The target is the Rho-GAP domain of probable Rho-type GTPase-activating protein 4 from Schizosaccharomyces pombe.

Target sequence: NRLTLLRVPTLIVSCINFIESYGMDFEGLYRKSGATSQMKKIVALLRNEDTVLDPSEDISAVTSVFKQYLRNLPNPIITYDQYFPFITAANCASFQDKLDGFIMVIKSLPPAHAEILQLIIRHLARVAAYSHANRMTSKNLAVVFSPTLIRDPDNSRDVIDMTVKNYSLAFLIDHVHEVF

Starting minibinder sequence: MKRWKIIALDKDGEIFYENYFSSDLSLEELEELVEEFAQLLRESFGDPDIKVEWIEEDEEERRRR

The two are predicted to dock like this:
Amino acid sequence: NRLTLLRVPTLIVSCINFIESYGMDFEGLYRKSGATSQMKKIVALLRNEDTVLDPSEDISAVTSVFKQYLRNLPNPIITYDQYFPFITAANCASFQDKLDGFIMVIKSLPPAHAEILQLIIRHLARVAAYSHANRMTSKNLAVVFSPTLIRDPDNSRDVIDMTVKNYSLAFLIDHVHEVF
Amino acid sequence: MKRWKIIALDKDGEIFYENYFSSDLSLEELEELVEEFAQLLRESFGDPDIKVEWIEEDEEERRRR
Repeated sequence: NRLTLLRVPTLIVSCINFIESYGMDFEGLYRKSGATSQMKKIVALLRNEDTVLDPSEDISAVTSVFKQYLRNLPNPIITYDQYFPFITAANCASFQDKLDGFIMVIKSLPPAHAEILQLIIRHLARVAAYSHANRMTSKNLAVVFSPTLIRDPDNSRDVIDMTVKNYSLAFLIDHVHEVF
Repeated sequence: MKRWKIIALDKDGEIFYENYFSSDLSLEELEELVEEFAQLLRESFGDPDIKVEWIEEDEEERRRR
């Protein structure tokens, strides 16, 4: 499945809004998993694009649904055709070459994917700003989100690239204002 | 090529990372890469008790998914 997104899904906006309203000081945000029954409830609720999630909904269920949605996209947010350019950028030794490479990847993404990536990375930067309370630094968030945002087209490079993908996502979070 | 599931568990046994990969690398080469990743996790989270486990999936199990 190589279909790309043509617009920002309302599910993404709804999950980010809920998490920023109620979850930013939740210890282990994004790291802790939600229960399957609660996740199914959230999925069902979000089928209606007008739904505003009730403040009582389980935070870990919402974060788990959000990650699951991104992971199950037929083409990941950082699209398959940008996997190797992304890894190439990540492996640059100089800060400026790395920055320039990531900027080129973002410019090469489909417009909706680039918009979603910016929303996610800005969100994760805000989450990391609460790390004293939620215990999730940019490095921690990068671990959780690396398999969610970028996948090797044939799965053969994932084990080789595991470490550099994590450093790269942490870099994007730490330098969000320079990359976007 | 062989397909593997890899998970990371915190000190309480909760899974916080899960992924799949395919590889024709030797077991020795794979062990080195997985250990490098485990050290990254331990440093990133400040938790020396993080465990990384990985297991080969067979073709029939993969097909059922």

Everything said here about binding is inferred from computed structures, and neither the structures nor the outcomes have been measured.

## Trial 1

We begin with R3Q + F16Q + E18K, which ranks worse than the starting design, our incumbent. The binder's Phe16 lies against target Arg31 and Val143, which glutamine only grazes, and position 18 loses its backbone hydrogen bond to target Arg71. Losing the aromatic cover is a plausible cause, though these substitutions cannot be judged separately.

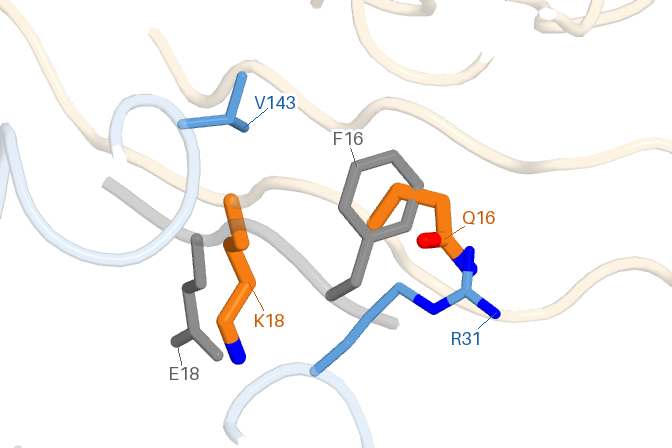
F16Q + E18K near target Arg31 and Val143, with old side chains gray, new ones orange and target residues blue. Throughout, dashed lines are the polar contacts of just the one model drawn; the text goes by what most predictions agree on, which may be fewer bonds.

## Trial 2

With M1Q + F16K + E18D, predicted affinity decreases sharply. The binder shifts, and its Asp18 hydrogen-bonds to target Ser33. But its Lys16 gives up target Val143 and brings a positive charge beside target Arg31, probably adding repulsion to lost packing.

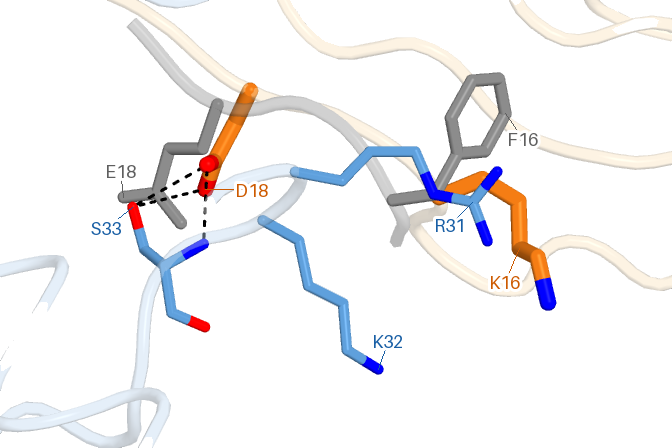
E18D + F16K by target Arg31, Lys32 and Ser33, with the old binder overlaid on the new pose.

## Trial 3

E14K + L33E + F37D ranks far worse, and the binder cannot be placed reliably. In the incumbent, Leu33 and Phe37 cover target Val159, Ile160 and Met162. Carboxylates are costly to bury and likely suit this greasy patch poorly.

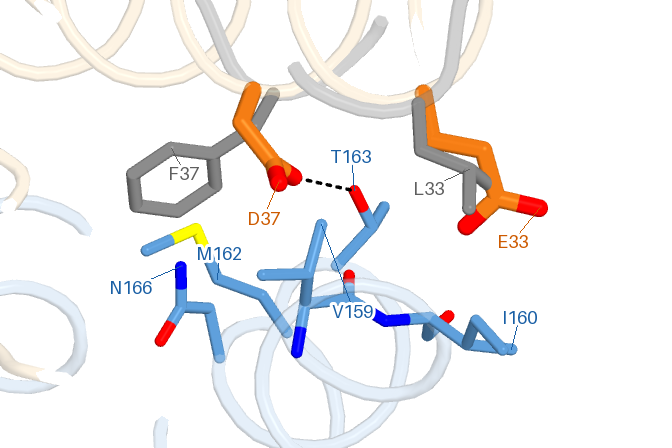
F37D + L33E near target Val159, Ile160 and Met162.

## Trial 4

M1R + L41W + S44E underperforms in silico. The binder's Trp41 keeps target Val143 and adds Met162, but three leucines on the same binder helix lose contacts with target Val159, Ile160 and Thr163. Perhaps the larger ring disturbs how that helix sits.

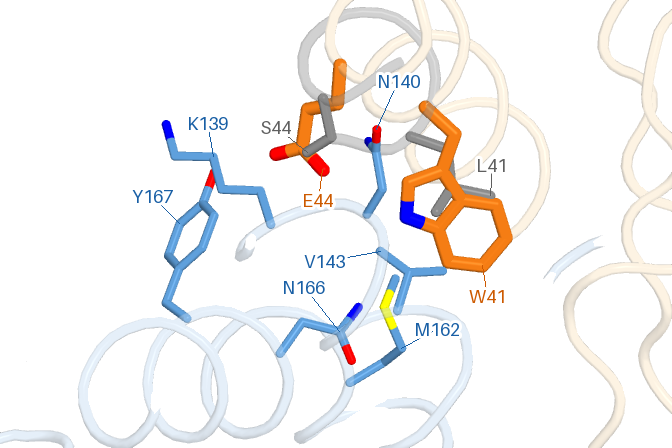
S44E + L41W near target Asn140, Val143 and Met162.

## Trial 5

L30M + L33Y + F45E is predicted to destabilize the complex greatly, and the binder docks differently. Its Phe45 had covered target Arg31, Asn140 and Val143, whereas glutamate offers only a salt bridge to that arginine. Binder position 30 also leaves target Val159. The charge pair apparently cannot repay the lost packing.

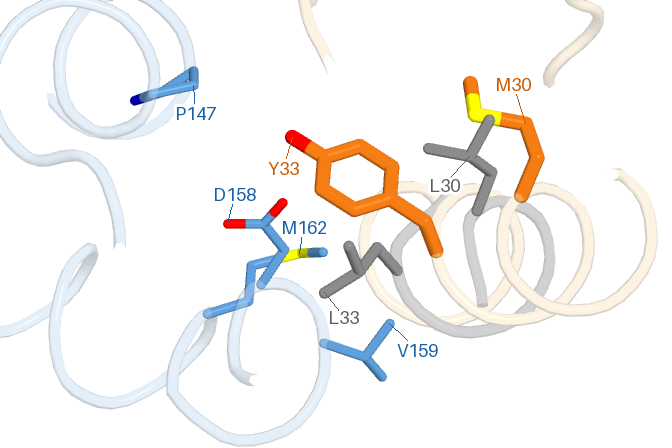
L33Y + L30M by target Asp158, Val159 and Met162, with the old binder overlaid on the new pose.

## Trial 6

W4Y + S23T + L33I is predicted to be harmless, without displacing the incumbent. Binder positions 4 and 23 have little or no contact either way. Isoleucine at 33 loses target Ile160 but keeps Val159, so a similar aliphatic side chain seems sufficient.

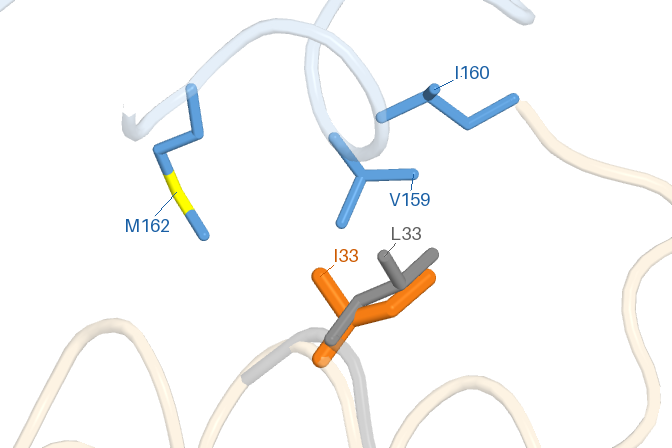
L33I near target Val159, Ile160 and Met162.

## Trial 7

S23W + L40N + S44L ranks about the same, and the incumbent stays. The binder's Trp23 reaches target Val159 and Ile160 as its Leu30 and Leu33 leave that valine. Its Asn40 trades broader packing for a hydrogen bond to target Tyr167, which the new Leu44 also touches. Gains and losses may cancel.

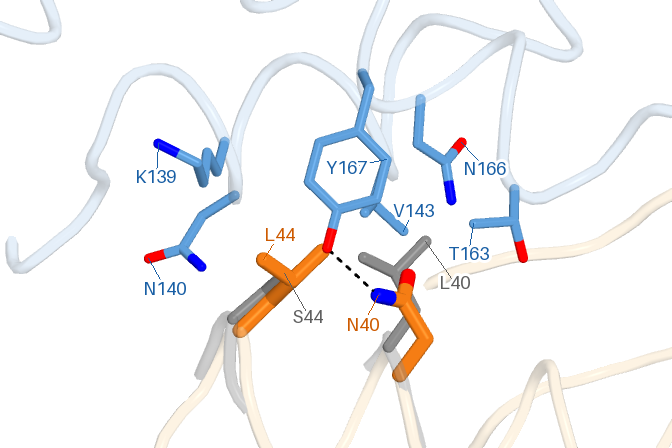
S44L + L40N near target Lys139, Asn140 and Tyr167.

## Trial 8

With R3K + E14N + R62W, predicted affinity increases, and we have a new incumbent. Where binder Glu14 merely brushed target Lys32, asparagine rests against it and hydrogen-bonds to the target's Ser33 backbone. The binder's Trp62 meets target Asn155, where arginine had no lasting contact. Either the small amide or the broad ring could be helping.

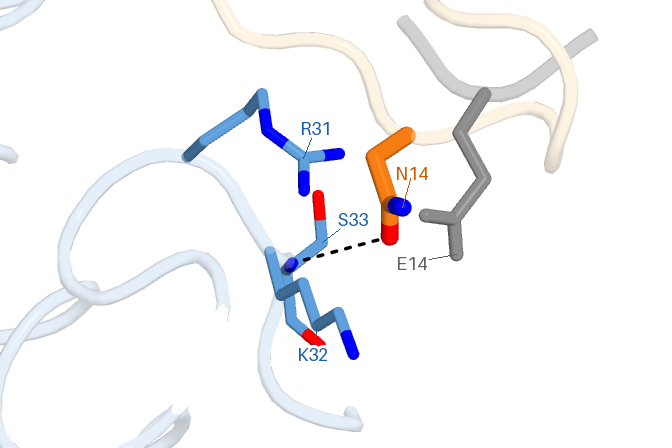
E14N near target Arg31, Lys32 and Ser33.

## Trial 9

On that new background, D10W + Y20R + R65T ranks far worse. Tryptophan still touches target Arg31 but cannot form the salt bridge that binder Asp10 made. Threonine drops the hydrogen bond from binder Arg65 to target Asn155, and the binder's Asn14 loses its new contacts. These polar links seem worth keeping.

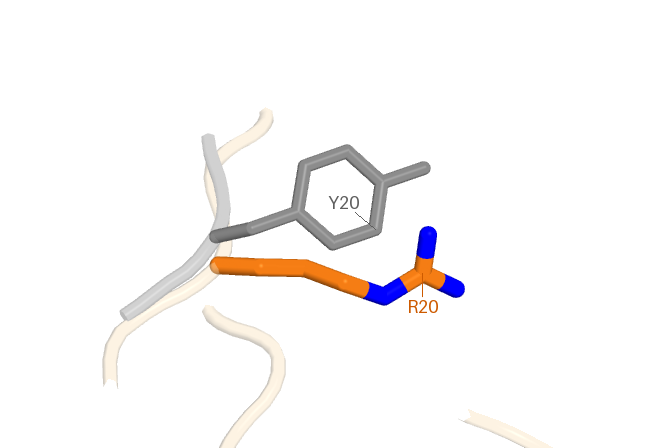
Y20R, with no target residue near enough to draw.

## Trial 10

S22V + L41N + S44G is predicted to stabilize the complex, and all three join the incumbent. The binder's Val22 gives up serine's hydrogen bond to target Asp154, keeps the backbone pairing with target Asn155, and adds packing there and on neighboring Ser156. Valine also suits a strand, which may help. Binder Asn41 eases off target Val143, while Gly44 bonds to target Asn140 through its backbone.

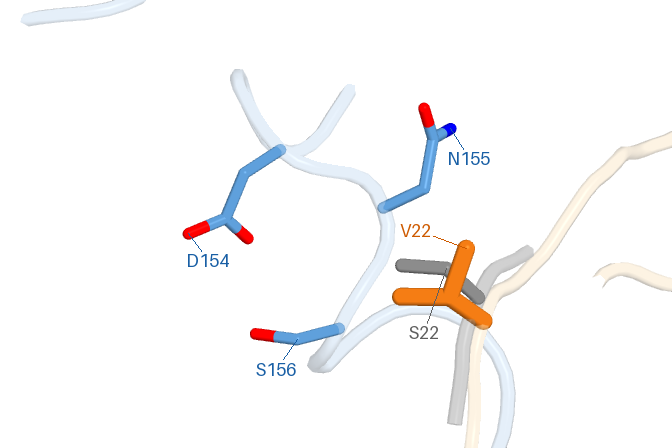
S22V near target Asp154, Asn155 and Ser156.

## Trial 11

Y17M + E18Q + G44H underperforms badly in silico, leaving no trustworthy binding arrangement. The incumbent's Tyr17 spans target Val143, Pro147 and Met162. Flexible methionine may replace that flat ring poorly, but we have no new contacts to check.

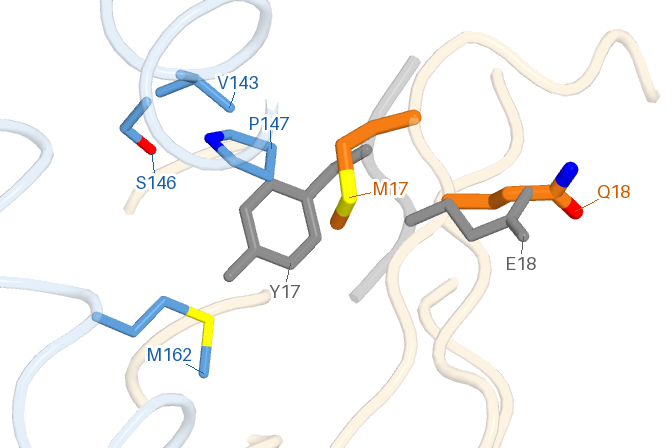
Y17M + E18Q near target Val143, Pro147 and Met162.

## Trial 12

I15L + Y20F + E35R is predicted to be very harmful. Binder position 15 keeps its backbone hydrogen bond to target Ser33, but positions 14, 20 and 44 lose hydrogen bonds to target Ser33, Asn155 and Asn140, respectively. The bond at 20 used the backbone, and position 35 has no stable contact, so the cause of these losses is unclear.

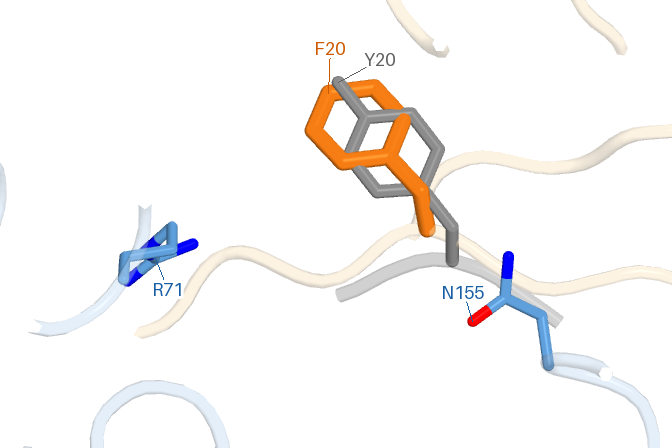
Y20F near target Arg71 and Asn155.

## Trial 13

N14E + V22S + E32K, which reverses two inherited substitutions, ranks worse. Binder Glu14 still bonds to target Ser33 but no longer leans on target Lys32. Binder Ser22 regains its bond to target Asp154 and loses valine's packing. Since binder position 32 stays off the target, the reversals are the likelier cause.

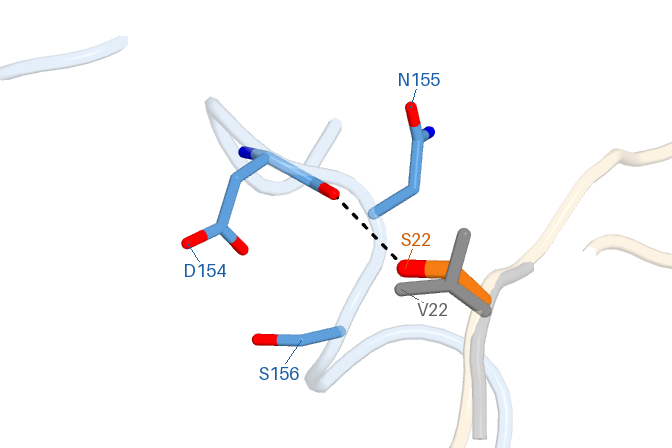
V22S near target Asp154, Asn155 and Ser156.

## Trial 14

After L40F + G44Y + W62L, predicted affinity decreases steeply. Both new rings add contacts, including target Tyr167. However, binder positions 62 and 65 let go of target Asn155, and binder Asp10 loses packing against target Arg31. Those losses may outweigh the added aromatic surface.

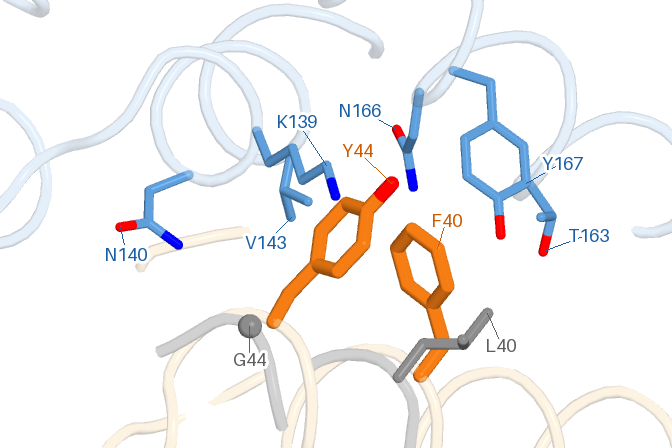
L40F + G44Y near target Lys139, Asn166 and Tyr167.

## Trial 15

F16W + N41L + F45T ranks far worse. The binder's Phe45 had nestled among target Arg31, Met136, Asn140 and Val143, while threonine hardly reaches the asparagine. Binder Trp16 now touches those same residues, and Leu41 regains target Val143. Covering the patch from elsewhere apparently cannot replace the two phenylalanines.

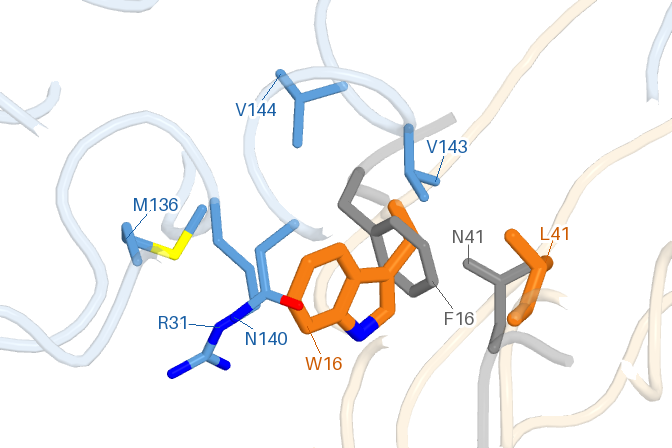
F16W + N41L near target Arg31, Met136 and Val143.

## Trial 16

D10S + F16Y + F45W is predicted to destabilize the complex severely, and the binder shifts. Serine loses the salt bridge to target Arg31, tyrosine only skims that residue, and neither new ring holds target Val143. Being aromatic may not be enough here, although the missing charge confounds the comparison.

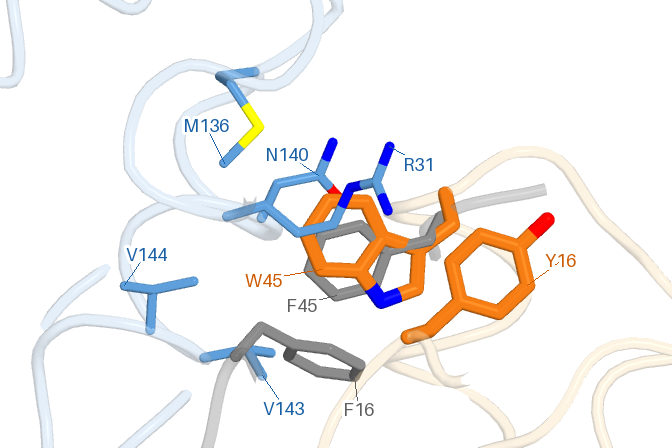
F45W + F16Y near target Arg31, Asn140 and Val143.

## Trial 17

I15L + N19L + G44D leaves predicted affinity about unchanged, so the incumbent stands. Binder position 19 moves from target Pro147 to Asp158 and Met162. Binder positions 15 and 44 keep their backbone hydrogen bonds, which may explain their tolerance. This also makes I15L a less likely culprit in trial 12.

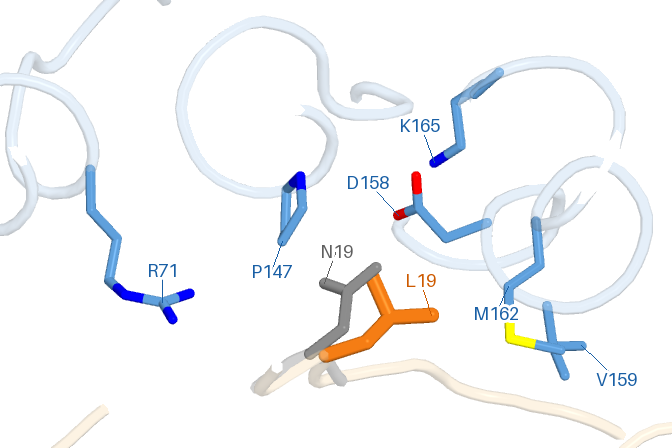
N19L near target Pro147, Asp158 and Met162.

## What the predictions favor

The best design comes from trial 10. It carries R3K + E14N + S22V + L41N + S44G + R62W and ranks far better than the start, with a confidently predicted interface.

Final sequence: MKKWKIIALDKDGNIFYENYFVSDLSLEELEELVEEFAQLNREGFGDPDIKVEWIEEDEEEWRRR

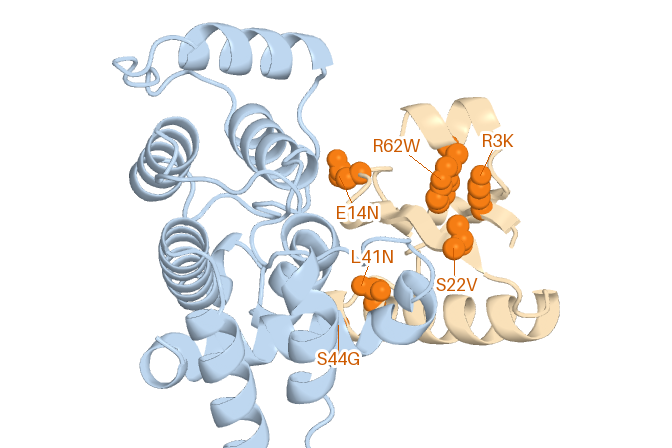
The final complex, with the target pale blue, the binder pale orange and side chains changed from the start as orange spheres.

So what does this target want? No substitution was tried alone, so each preference is an inference. The predictions favor an aromatic center: binder Phe16 and Phe45 around target Arg31 and Val143, with binder Tyr17 reaching target Pro147 and Met162. Alongside, the binder's nonpolar Phe21, Leu30 and Phe37 cover target Val159 and Met162.

At the edges, they favor binder Asp10 pairing with target Arg31, and a small amide at binder position 14 beside target Lys32 and Ser33. Around target Asn155, they favor the binder's Val22 and Trp62 for packing, with its Tyr20 and Arg65 supplying hydrogen bonds. Binder position 44 works through its backbone and accepts glycine or aspartate.

The predictions disfavor charges on the nonpolar patches, lysine at binder position 16, any tested replacement of binder Phe16 or Phe45, and added bulk that comes at the cost of existing contacts.